# Mutating a minibinder against a cyanobacterial carbonic anhydrase

A tryptophan stood out among the loops that formed this site on a carbonic anhydrase from Cyanobacteriota, its broad ring ringed by binder side chains.

Target sequence: MGSRTALASRPWSKHLADPQIDPTAYVHSFANVVGDVRIQPGVSVAPGSSIRADEGTPFWIGGNVLIQHGVVIHGLETGRVLGDDDQEYSVWIGPGTCVAHLALVHGPVYLGANCFIGFRSTVLNARVGDGAVVMMHSLVQDVEIPPTNWCPPVP

Starting minibinder, 86 residues: SPQRNELRNILKKAKLVLKKYVKDFNLSKSDTENVDRFATEAQAAFDAGDQQEVLRLFKELLAAVEDEKLAYLTMEFVVIASDVLQ

Co-folded model of the target and the binder:
């Protein structure tokens, strides 16, 4: 049960696209995937996670990305980032990135390749460069984190 | 299986993050050597299909780590690996 048809949208909203989920990806039956979400090979989406392209759209979830338990991915209706393919996305997550337990990613957001987004961190309106580490319980808002940099936890 | 692929990716991420941290913050020789040993031994255990040994090695590393923030990072990976193997 890996793919989901969009749940009921508001009466005035447009029809939501179906997610495009690679057959090798694993989306737990208790995970929620709504709208134009493009899930690449080898991705895992753990129980309790909600990936909803029902306002900001589309989302790109790169190869071998790990979306851990209770993660929420959403996005604002407006604002976009360029993906590595030079197309616009509400949320772009590069290959090999791990979004750890209970993190919130709220577009417009670009997460580069091989990032680690630690437990209960919040990332919104931000660009996180390749290999960067957002340590647990961080707030990454309205900033650009250079590649391979560290974002320390909020005291 | 999806469990094996998940563990592979978690191990790869842990090795990269933990090694990067010890290097970037110039941690002690002990912490550096323990992370390097973990990376080598955990990869060998994974390649041998011994997924529970991978988890044991994560826990062993956590117990050995001296630096507080390295311990927090290691603990996150212990939890992630434990959840994947359930």
């Amino acid at each position: 049960m890996g793919s989901r048809t969009a749940l009921a949208s508001r009466p005035w909203s447009k029809h939501l696209a179906d997610p495009q989920i690679d057959p090798t990806a694993y989306v737990h039956s208790f995970a929620n995937v709504v709208g134009d979400v493009r899930i690449q090979p080898g991705v895992s989406v753990a129980p309790g996670s909600s990936i909803r392209a029902d306002e900001g759209t589309p989302f790109w979830i790169g190869g071998n990305v790990l979306i851990q338990h209770g993660v929420v991915i959403h996005g604002l209706e407006t604002g976009r980032v360029l993906g590595d393919d030079d197309q616009e996305y509400s949320v772009w997550i590069g290959p090999g990135t791990c979004v750890a337990h209970l993190a919130l990613v709220h577009g417009p957001v670009y997460l580069g390749a091989n990032c680690f987004i630690g437990f209960r961190s919040t990332v919104l309106n931000a660009r996180v460069g390749d290999g960067a580490v957002v340590m647990m319980h961080s707030l990454v808002q309205d900033v650009e984190i250079p590649p391979t940099n560290w974002c320390p936890p909020v005291p | 299986s999806p469990q094996r692929n998940e563990l592979r990716n978690i191990l790869k991420k842990a090795k990269l993050v933990l090694k990067k941290y010890v290097k970037d913050f110039n941690l002690s020789k002990s912490d550096t050597e323990n992370v390097d040993r973990f990376a080598t031994e955990a990869q060998a255990a994974f390649d041998a299909g011994d997924q529970q040994e991978v988890l044991r090695l994560f826990k062993e590393l956590l117990a050995a780590v001296e630096d507080e923030k390295l311990a927090y990072l290691t603990m996150e990976f212990v939890v992630i690996a434990s959840d994947v193997l359930q």

That tryptophan, Trp150, adjoined a hydrophobic patch of target residues Phe116, Phe119, Val133, Met135 and Met136, which the binder covered with helices 1 and 4. Each trial mutated the template, the best design up to that point. All structures and outcomes came from prediction, and no binding was measured.

## Trial 1: Glu76Tyr

Glu76Tyr, in helix 4, made predicted binding much weaker. The glutamate had rested against target Phe116, Phe119 and Met136 and hydrogen-bonded to the Phe119 backbone. The mutant could not be placed reliably, perhaps because the ring was too bulky for this niche.

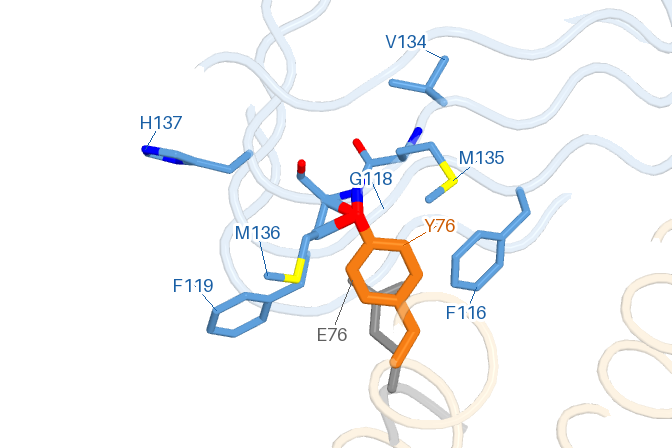
Glu76Tyr near target Phe116, Phe119 and Met136, with the old side chain gray, the new one orange and target residues blue. Throughout, dashed lines are the polar contacts of just the one model drawn; the description keeps to bonds found in a majority of the models.

## Trial 2: Glu76Gln

With Glu76Gln, the design was predicted to bind far better, and it became the template. Glutamine kept the glutamate's contacts and added a hydrogen bond to the target's Met135 backbone. A neutral amide probably cost less to bury among hydrophobic residues, and it could donate to backbone carbonyls.

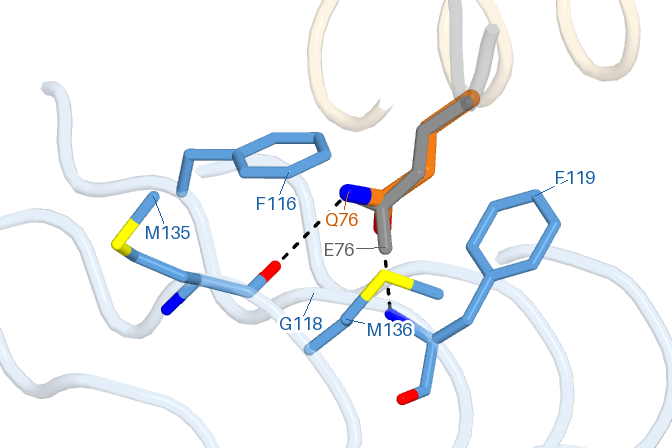
Glu76Gln with target Phe116, Phe119, Met135 and Met136.

## Trial 3: Tyr21His

Predicted binding weakened sharply with Tyr21His in helix 1. The tyrosine had leaned on target Trp150, whereas the histidine variant had no dependable placement. The smaller, more polar ring may have covered the indole poorly.

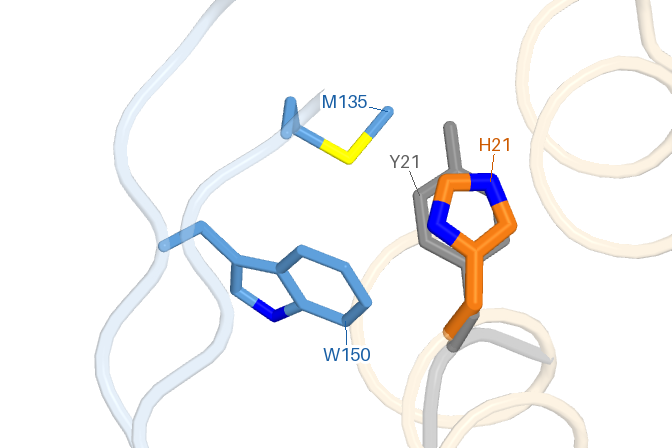
Tyr21His beside target Met135 and Trp150.

## Trial 4: Tyr21Phe/Asp83Asn

Tyr21Phe/Asp83Asn left predicted binding about the same and was not kept. Phenylalanine retained target Trp150 and reached Met135. In helix 4, asparagine preserved the aspartate's packing against target His69 and hydrogen bond to His101. Neither the hydroxyl nor the charge seemed essential.

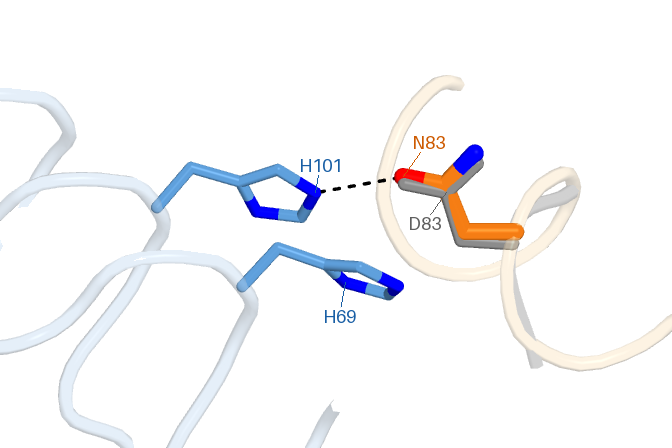
Asp83Asn with target His69 and His101.

## Trial 5: Lys13Met

Lys13Met, in helix 1, gave much stronger predicted binding and was carried forward. Lysine had hydrogen-bonded to the backbone of target Gly96 and Asn114 while touching Asn114 and Phe116. Methionine gave up those bonds but extended the packing to target Thr97, Cys98 and Cys115, suggesting a recess better suited to an uncharged chain. The gain came even though binder Gln76 lost its bond to target Met135.

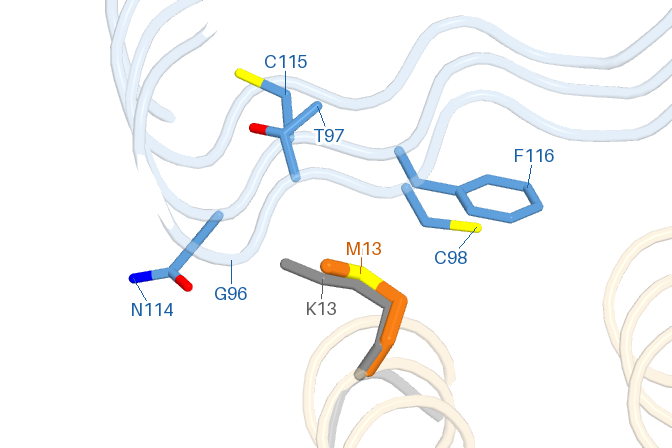
Lys13Met among target Gly96, Thr97, Cys98, Asn114, Cys115 and Phe116.

## Trial 6: Phe77Tyr/Val79Met

The helix 4 variant Phe77Tyr/Val79Met was predicted to bind worse, so the template stood. Residue 77 still met target Phe116, while residue 79 kept target Phe119 but lost His101. Binder Val17 shifted from target Phe116 to Trp150, and binder Leu73 picked up Phe116. The larger side chains may have disturbed the fit, though neither could be blamed alone.

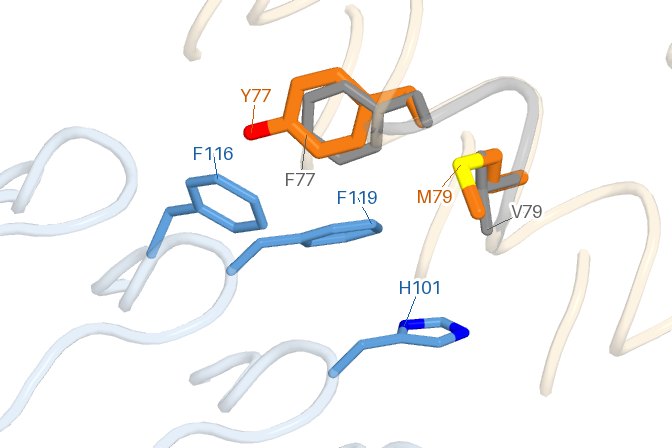
Phe77Tyr/Val79Met with target His101, Phe116 and Phe119.

## Trial 7: Asn9Ile/Gln76Asp

Asn9Ile/Gln76Asp weakened predicted binding and was dropped. In helix 1, isoleucine lost the hydrogen bond to target Asn64 and the contact with Leu66, although binder Arg8 now bonded to Asn64. Aspartate retained only packing against target Phe119, and helix 4 neighbours lost touch with target Met136 and His101. A short, charged residue probably suited position 76 poorly, but its effect was not isolated.

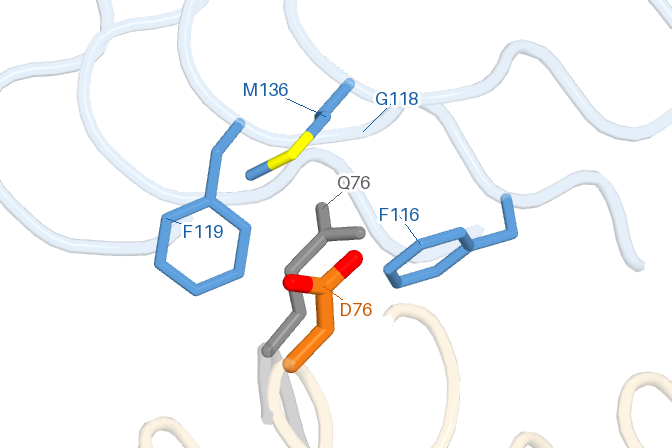
Gln76Asp near target Phe116, Phe119 and Met136.

## Trial 8: Phe25Val/Ile80Met

Predicted binding was stronger with Phe25Val/Ile80Met, and both mutations entered the template. Valine, in helix 1, released target Trp150 but kept Val154. Methionine, in helix 4, retained target Gln68, His101, Phe116 and Phe119 and also reached Cys98. Binder Glu6 gained a hydrogen bond to target Gln68, and binder Leu16 met target Asn114. Methionine's longer reach was a plausible cause, but the credit belonged to the pair.

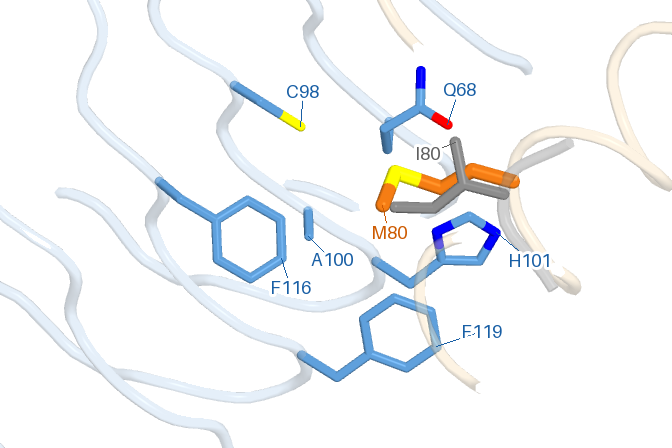
Ile80Met among target Gln68, Cys98, His101, Phe116 and Phe119.

## Trial 9: Val25Ile/Tyr72Glu

Val25Ile/Tyr72Glu made no appreciable difference to predicted binding, leaving the template in place. Isoleucine touched target Val154 as valine had, and glutamate in helix 4 took over the tyrosine's contact with target Met136. Both positions appeared tolerant.

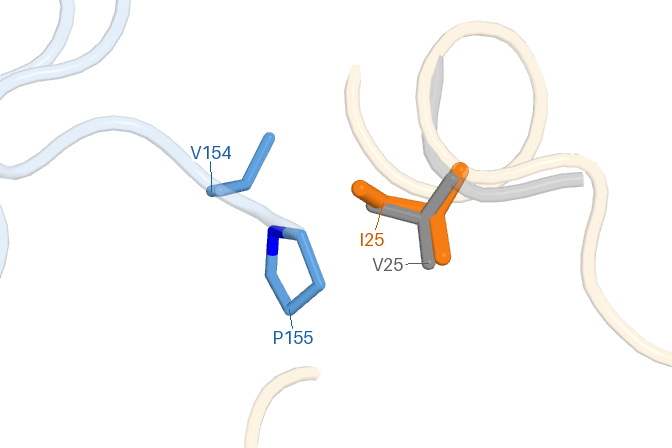
Val25Ile beside target Val154 and Pro155.

## Trial 10: Lys69Gln

With Lys69Gln in helix 4, the design was predicted to bind about as well, and it was not adopted. Either side chain lay against target Met135, so the positive charge apparently added little.

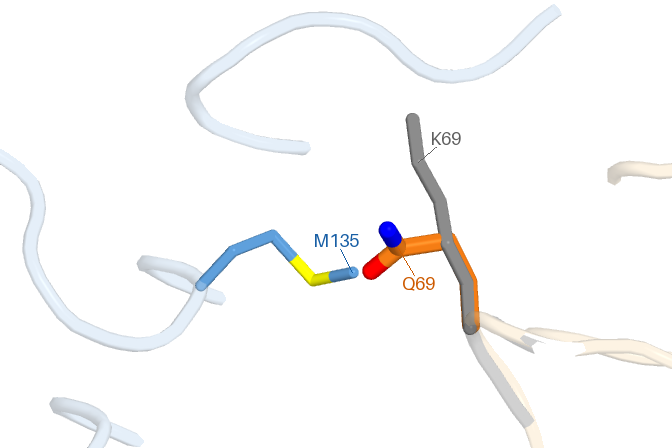
Lys69Gln next to target Met135.

## Trial 11: Tyr72Asn

Predicted binding held steady with Tyr72Asn, and the template stayed. Asparagine still contacted target Met136, again suggesting that no ring was needed here. Binder Asn9 lost its hydrogen bond to target Asn64 without evident cost.

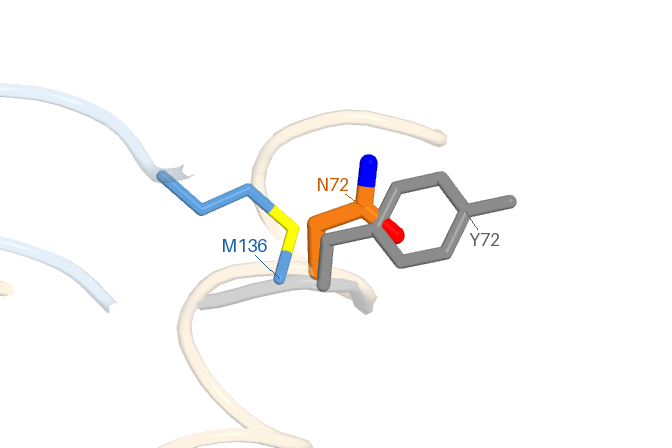
Tyr72Asn alongside target Met136.

## Trial 12: Leu73Glu

Leu73Glu, in helix 4, was predicted to bind far worse and was discarded. Leucine had bridged target Met135 and Trp150, but glutamate kept only Met135. Binder Glu6 and Asn9 also lost their hydrogen bonds, and binder Tyr21 left target Val154. A carboxylate on this hydrophobic surface probably paid heavily for shedding water and unsettled helix 1 as well.

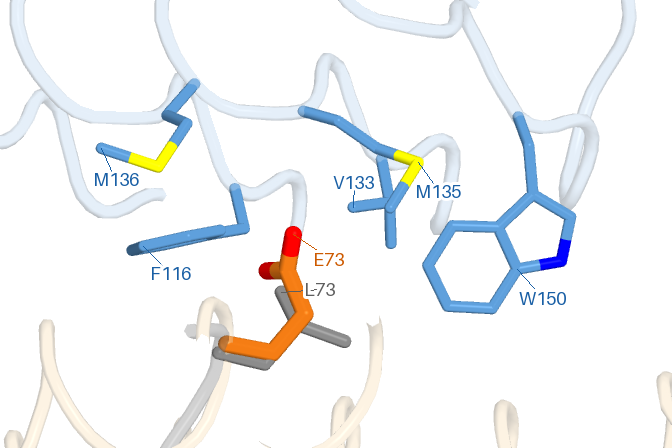
Leu73Glu with target Phe116, Val133, Met135, Met136 and Trp150.

## Trial 13: Glu6Ala

Glu6Ala, in helix 1, left predicted binding essentially unchanged and was not retained. Glutamate had touched target Ser44 and hydrogen-bonded to Gln68, whereas alanine only grazed Ser44 and Leu66. That bond seemed to be worth little, perhaps because water could replace it.

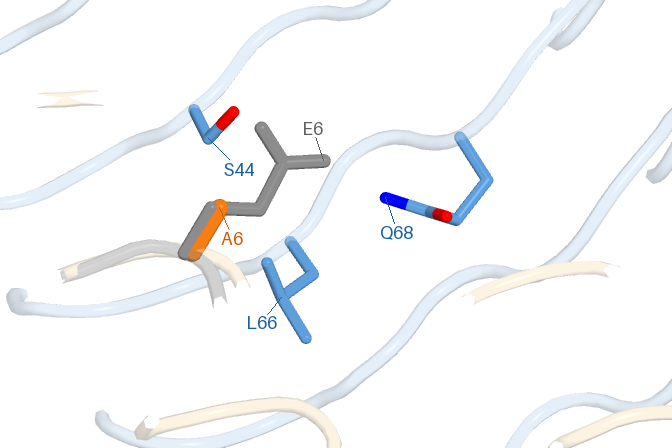
Glu6Ala near target Ser44, Leu66 and Gln68.

## Trial 14: Val79Ala

The Val79Ala variant was predicted to bind much like the template and did not replace it. Alanine lost target His101 but still reached Phe119, so a small side chain appeared sufficient. Losing this His101 contact was therefore unlikely to explain trial 6 by itself.

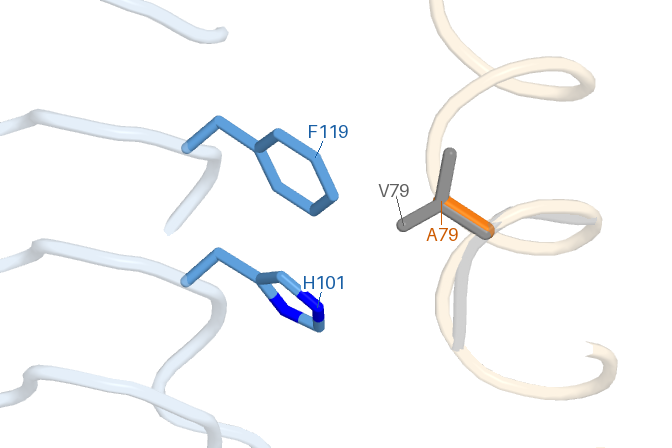
Val79Ala with target His101 and Phe119.

## Trial 15: Asp83Glu

Asp83Glu brought no real change in predicted binding and was set aside. The longer acid packed against and hydrogen-bonded to both target His69 and His101, while binder Met80 lost target Phe119. The gain and loss may have cancelled.

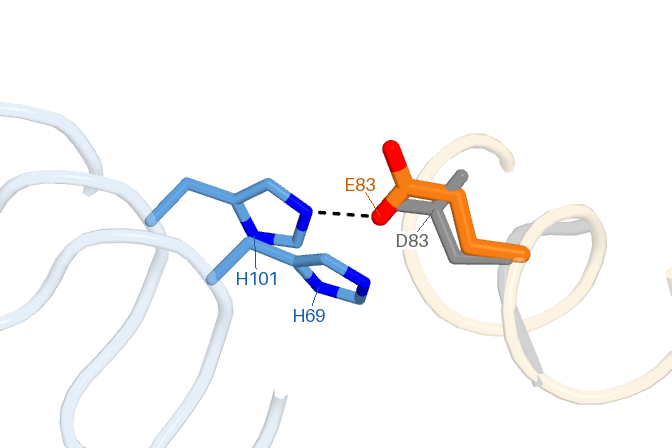
Asp83Glu beside target His69 and His101.

## Trial 16: Glu6Lys

Weaker predicted binding followed Glu6Lys, so the template remained. Lysine kept target Ser44 but lost the bond to Gln68. Alanine had lost that bond harmlessly, so the contacts did not explain the result. The positive charge or longer chain may have been responsible.

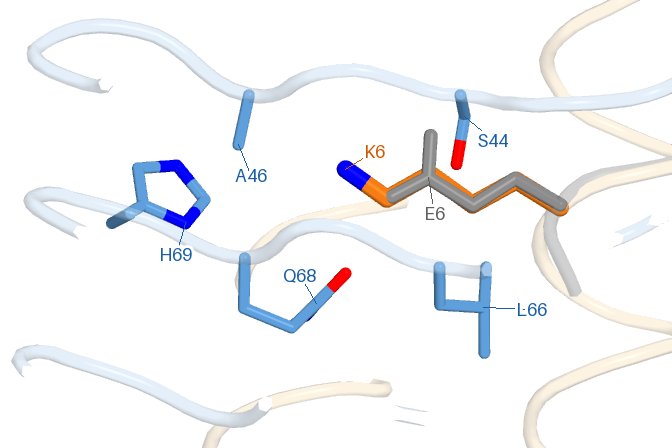
Glu6Lys near target Ser44, Leu66, Gln68 and His69.

## Trial 17: Met75Leu/Val84Ala

Met75Leu/Val84Ala, in helix 4, was neutral for predicted binding and was not kept. Methionine had only brushed target Met136, and neither the valine nor the new residues made a lasting target contact. Binder Asn9 again lost its bond to target Asn64.

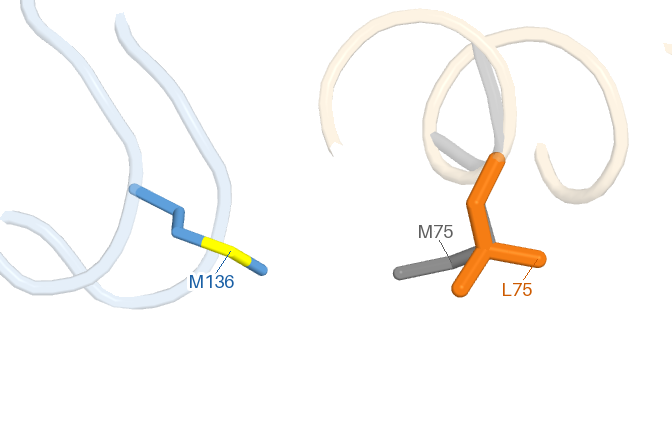
Met75Leu with target Met136.

## The final design: Lys13Met/Phe25Val/Glu76Gln/Ile80Met

The best design was the template from trial 8. It was predicted to bind far better than the starting design, with a confidently modelled interface.

Final sequence: SPQRNELRNILKMAKLVLKKYVKDVNLSKSDTENVDRFATEAQAAFDAGDQQEVLRLFKELLAAVEDEKLAYLTMQFVVMASDVLQ

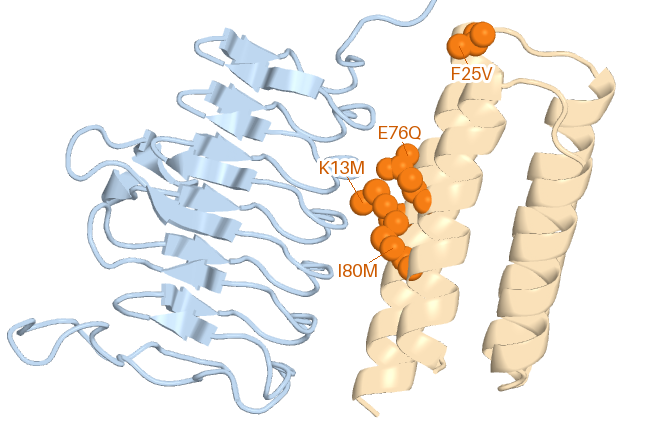
The final complex, with the target pale blue, the binder pale orange and side chains that differ from the start as orange spheres.

## What this target wants from a binder

The predictions favored uncharged side chains around target Phe116. The clearest cases were methionine at binder position 13, reaching target Cys98 and Cys115, and glutamine at 76, bonding to the target backbone. Methionine at 80 with valine at 25 helped as a pair. Against target Trp150, they favored leucine at 73 and tyrosine or phenylalanine at 21.

Binder positions 69, 72 and 83 accepted the polar replacements tried, and 6 and 79 tolerated alanine. The predictions argued against an acid at 73 or 76, tyrosine at 76, histidine at 21, lysine at 6, and the pairs Phe77Tyr/Val79Met and Asn9Ile/Gln76Asp. Overall, they rewarded a close, uncharged fit on the hydrophobic patch more than extra hydrogen bonds at its edges.